Nanobody substitutions against a Clostridium HMA domain-containing protein

Target sequence: MSQYKLDINGIVNLSDYSSIYDYIDIVGEEDKLTVNIKDDDRDNYHIICNMLKDKGFDIIGSKKSSSCKYCILAIRKNTIY

Starting nanobody sequence: QVQLVESGGGLVQAGGSLRLSCAASGFTDYHYPMGWYRQAPGKEREFVAAINWEGTSTYYADSVKGRFTISRDNAKNTVYLQMNSLKPEDTAVYYCAVLSLENFLSPDGVDYWGQGTQVTVSS

The site centres on a target strand running from F57 to K63, with I60 in the middle and L73 and I75 alongside. Lysines K53, K63, K64 and K77 lie around it. Numbering is sequential along each chain, with no antibody scheme applied, and every substitution is in the nanobody. All structures and binding effects here are computed, and only experiments could confirm them.

1. The starting design is the first running best. Its L101, in CDR3, rests against target I60 through K63 and L73. Any predicted binding penalty from L101W?

Result: Yes, a penalty. The model finds no dependable pose, perhaps because tryptophan is too bulky to lie against the strand.

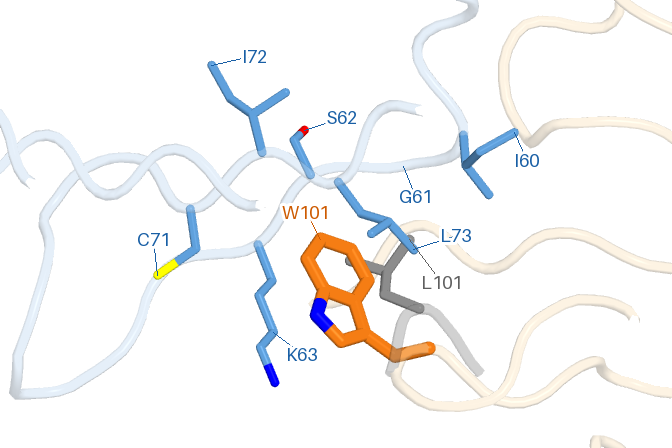
L101W beside target I60 through K63 and L73, with the old side chain gray, the new one orange and target residues blue. Dashes in these pictures mark polar contacts in a single prediction; a bond that most other predictions lack is treated as absent in the text.

2. Y59, in CDR2, leans on target I60 and K77. Is Y59D expected to hold the target more firmly than the running best does?

Result: No, less firmly, and its placement is uncertain. Aspartate gives up the ring and may put an unwelcome charge near target D58.

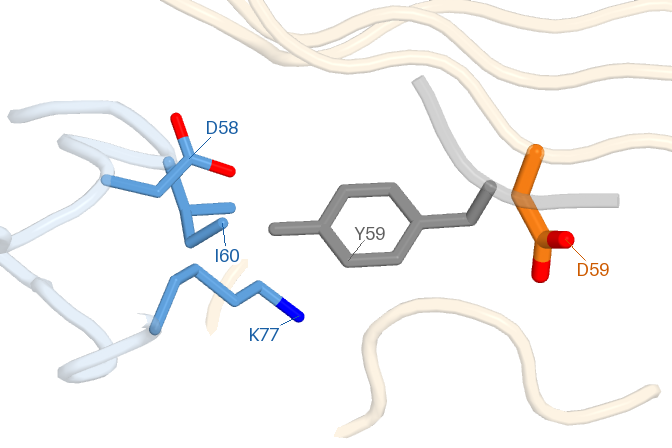
Y59D with target D58, I60 and K77.

3. L101G removes the side chain that covers target I60 through K63 and L73. Would this mutant be predicted to outcompete the running best?

Result: No, plausibly it would lose. No reliable pose emerges. Glycine likely leaves this surface bare and loosens the loop.

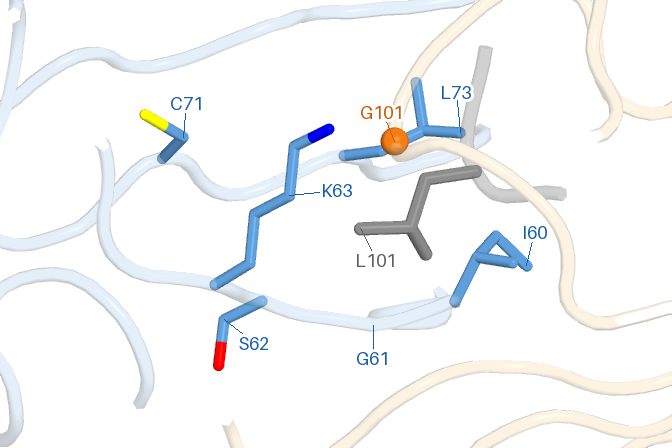
L101G with target I60 through K63 and L73.

4. In CDR1, Y30 lies against target K63, while Y32 only grazes target I60. Any predicted penalty from Y30S/Y32F?

Result: None, and no bonus either. S30 just brushes target S62, F32 still grazes I60, and nanobody D29 gains a salt bridge to target K64. Small losses and gains may cancel, and neither substitution is kept.

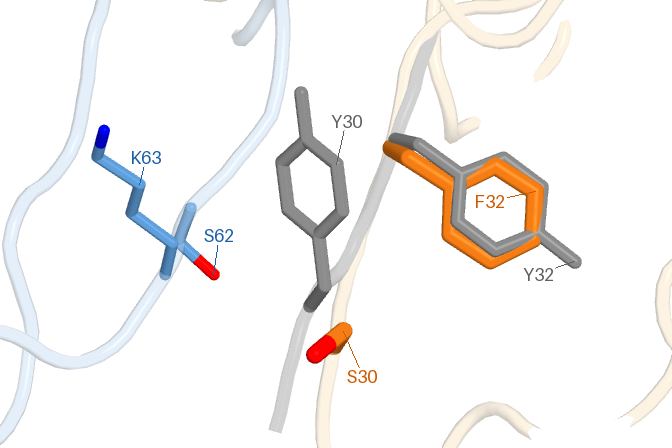
Y30S/Y32F with target S62 and K63.

5. P33, in CDR1, sits against target I60. Does P33W give a firmer modelled grip than the running best?

Result: No, a weaker one, without a trustworthy pose. A large ring probably cannot fit where compact proline meets the strand.

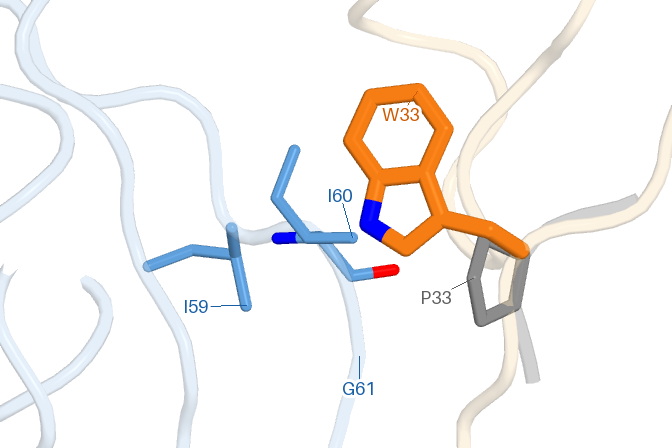
P33W, laid onto the earlier design's pose, with target I59, I60 and G61.

6. N52, in CDR2, touches target I60 and hydrogen-bonds to the backbone of target I59. Would N52I be expected to outcompete the running best?

Result: Yes, plausibly it would, and it becomes the running best. I52 lies along target D58, I59 and I60, where nonpolar packing seems worth more than the lost hydrogen bond. Nanobody Y30 gains contacts with target S62, K64 and the K69 backbone, while nanobody H31 and S57 lose some to target S62 and D58, respectively.

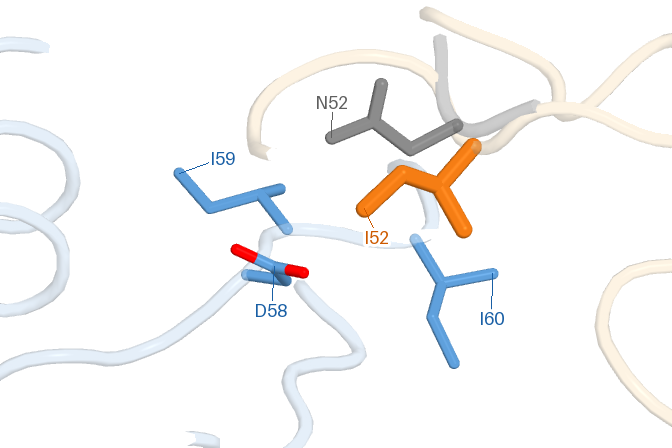
N52I with target D58, I59 and I60.

7. Y30 now spans target S62, K63, K64 and Y70 and hydrogen-bonds to the K69 backbone. Any computed penalty from Y30H?

Result: None, and no bonus, so Y30 stays. H30 keeps only target K63, but nanobody D29 gains packing and a salt bridge with target K64, which may compensate.

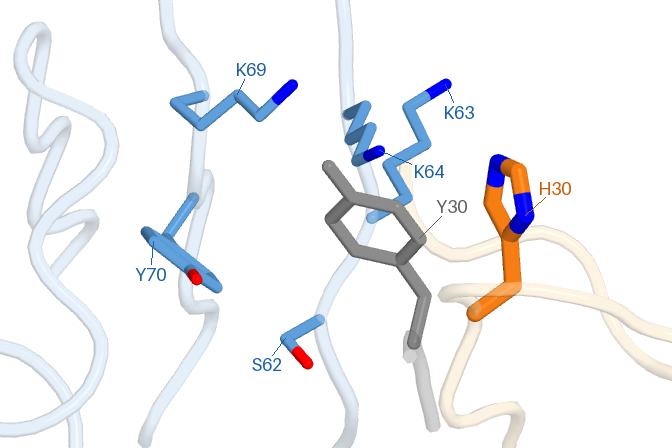
Y30H with target S62, K63, K64, K69 and Y70.

8. P33 still meets target I60. Is the target predicted to be held more firmly with P33Y than by the running best?

Result: No, far less firmly. The model cannot settle on a pose. As with tryptophan, crowding against the strand is the likely cause.

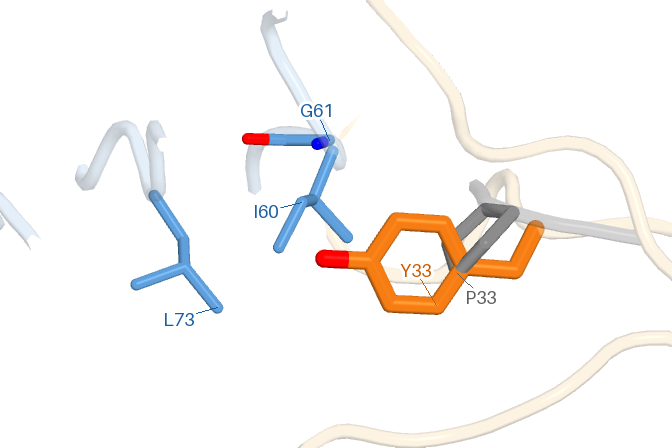
P33Y, laid onto the earlier design's pose, with target I60, G61 and L73.

9. E54, in CDR2, packs and forms a salt bridge with target K53, and its backbone hydrogen-bonds to that of target I59. Would E54Y outcompete the running best in the model?

Result: Yes, plausibly by a wide margin, and it becomes the running best. Y54 keeps the backbone bond and lies against target K53, which nanobody W53 now also touches. The salt bridge goes, as does a hydrogen bond from nanobody T56 to target D58. Rings covering the lysine's hydrocarbon stem may be worth more than an exposed charge pair.

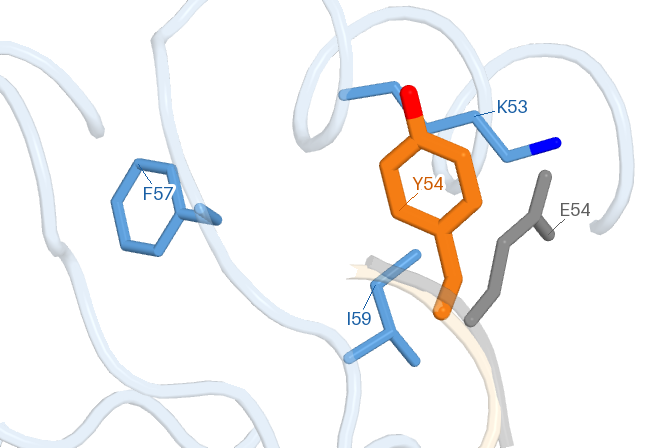
E54Y with target K53, F57 and I59.

10. I52 covers target D58 through I60, and L101 covers target I60 through K63. Any predicted penalty from I52N/L101F?

Result: Yes, a large one, and no convincing pose. Asparagine undoes an earlier gain and phenylalanine may crowd the strand, but their shares cannot be separated.

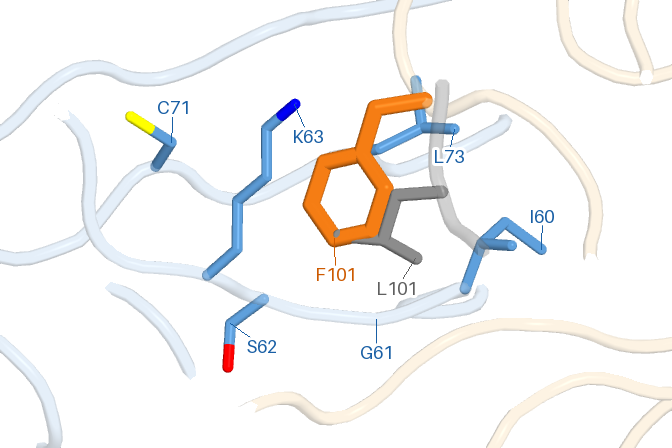
L101F with target I60 through K63 and L73.

11. I52G strips away the side chain lying along target D58, I59 and I60. Is the expected hold firmer than that of the running best?

Result: No, it is far weaker. G52 hardly reaches target I60, and nanobody D29 and Y30 lose contacts, including a salt bridge from D29 to target R42. New CDR3 contacts with target L73 and K32 do not make up for this. The bulk of I52 probably helps seat the whole interface.

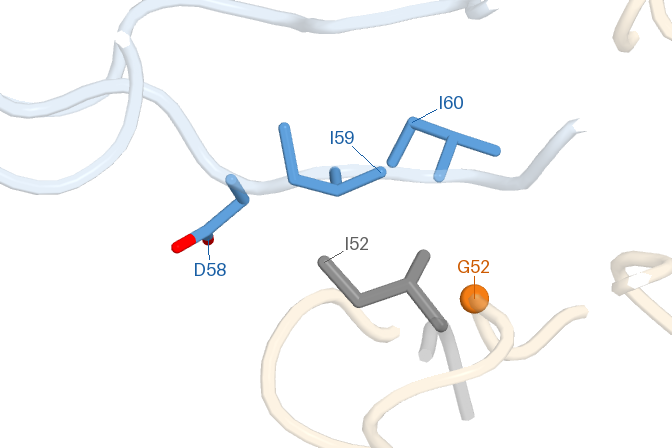
I52G with target D58, I59 and I60.

12. Y54 rests on target K53 and shares a backbone hydrogen bond with target I59. Would Y54F be predicted to outcompete the running best?

Result: Plausibly not; they look evenly matched, and Y54 stays. F54 keeps both interactions, suggesting that the hydroxyl adds little.

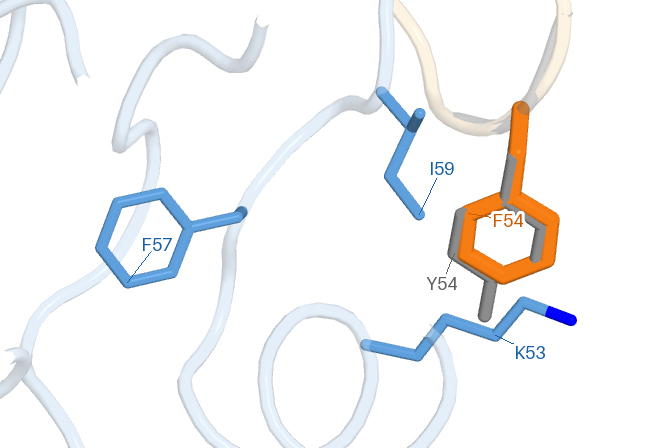
Y54F with target K53, F57 and I59.

13. Y32 skims target I60 and S62, while L101 packs along target I60 through K63. Any modelled penalty from Y32H/L101T?

Result: None; it is a bonus, and this mutant becomes the running best. H32 only skims target I60. T101 contacts target G61, S62 and L73 and hydrogen-bonds to the S62 backbone. A compact side chain with a hydroxyl may suit the strand, though neither substitution is tested alone.

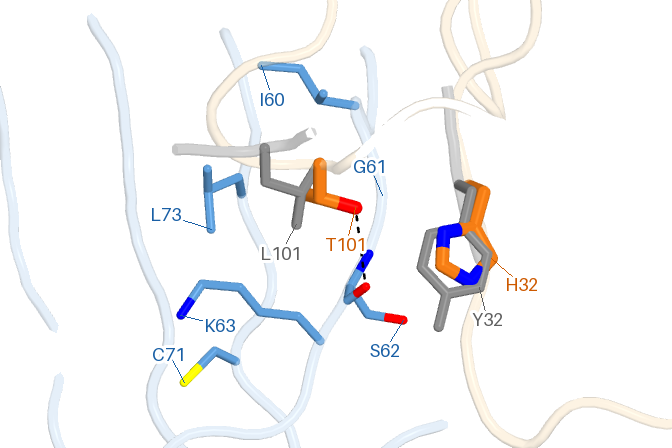
Y32H/L101T with target I60 through K63 and L73.

14. Y59 by now makes only a glancing contact with target I75. Does Y59F leave the target more firmly bound in the prediction?

Result: No, about as firmly, so Y59 stays. F59 has no persistent target contact, and the hydroxyl appears dispensable.

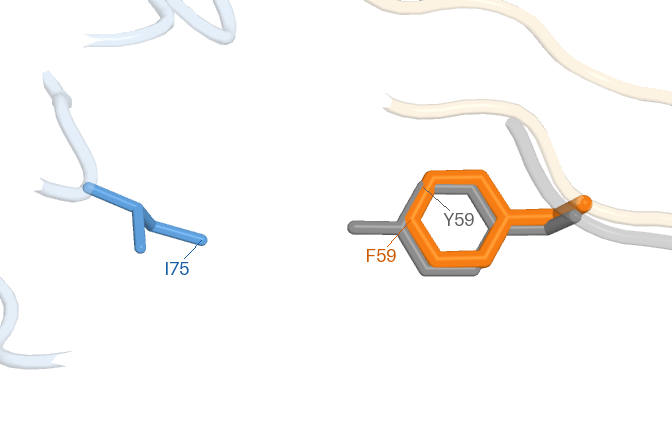
Y59F with target I75.

15. Y54A removes the ring that lies against target K53. Would this mutant be expected to outcompete the running best?

Result: No, plausibly it would lose. A54 keeps the backbone bond to target I59 but no longer covers K53, and nanobody T101 loses its packing against target S62. Together with Y54F, this points to the ring as the useful feature.

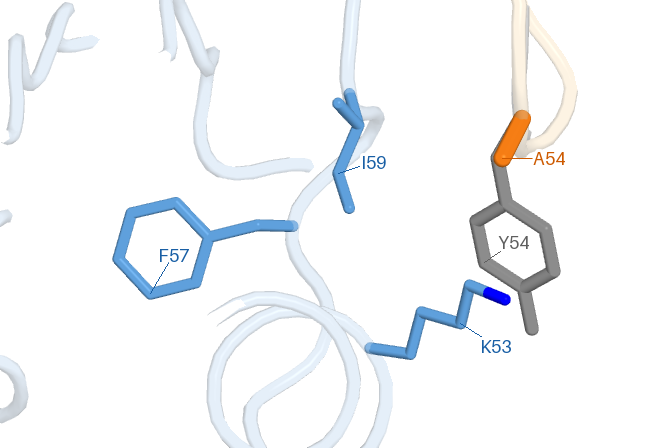
Y54A with target K53, F57 and I59.

16. Y59 brushes target I75, and E102, in CDR3, packs and forms a salt bridge with target K63. Any predicted penalty from Y59D/E102Y?

Result: Yes, a penalty. D59 makes no lasting contact, while Y102 lies against target K63 and L73 without the salt bridge. Either substitution could be responsible, especially as Y59D alone also fared worse earlier.

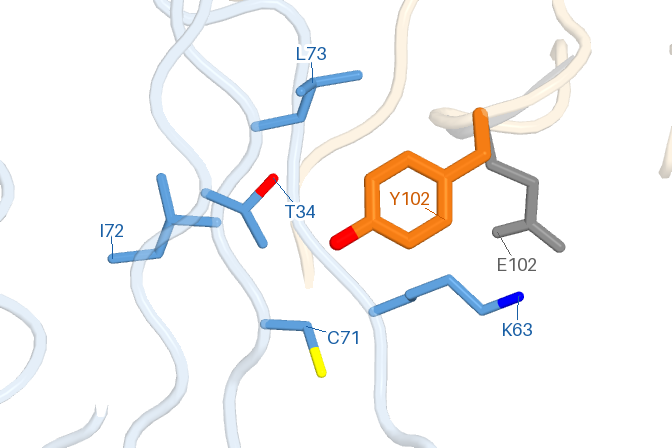
E102Y with target K63, L73 and nearby T34, C71 and I72.

The overall best design carries Y32H/N52I/E54Y/L101T. It is predicted to bind far better than the start, with a confidently modelled interface.

Final nanobody sequence: QVQLVESGGGLVQAGGSLRLSCAASGFTDYHHPMGWYRQAPGKEREFVAAIIWYGTSTYYADSVKGRFTISRDNAKNTVYLQMNSLKPEDTAVYYCAVLSTENFLSPDGVDYWGQGTQVTVSS

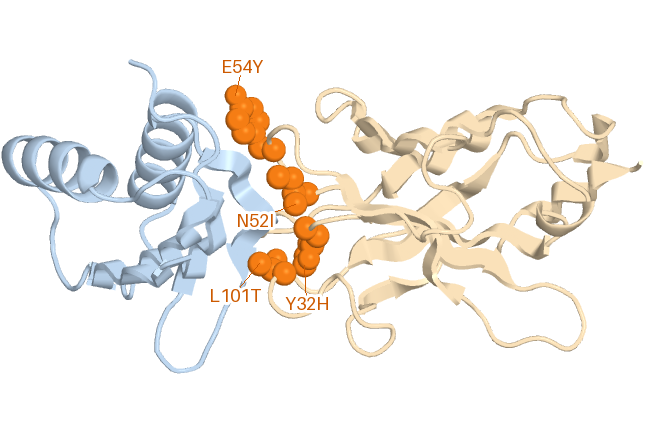
The whole final complex, with the target pale blue, the nanobody pale orange and side chains that differ from the start as orange spheres.

The predictions favor a binder that follows the target strand from D58 to K63, with backbone hydrogen bonds from nanobody H31, W53 and Y54 and with P33, I52 and F104 gathered around target I60. They favor nonpolar bulk at nanobody position 52 and an aromatic ring at 54, either tyrosine or phenylalanine, joining W53 against target K53. At 101 they favor a modest side chain: leucine serves, and threonine paired with H32 does better. E102 keeps its salt bridge to target K63, though its separate value is untested. Positions 30 and 32 appear more tolerant.

The predictions argue against large rings at 33 or 101, glycine at 52 or 101, alanine at 54 and aspartate at 59. Close packing with side chains of the appropriate size seems to matter more here than keeping every polar contact.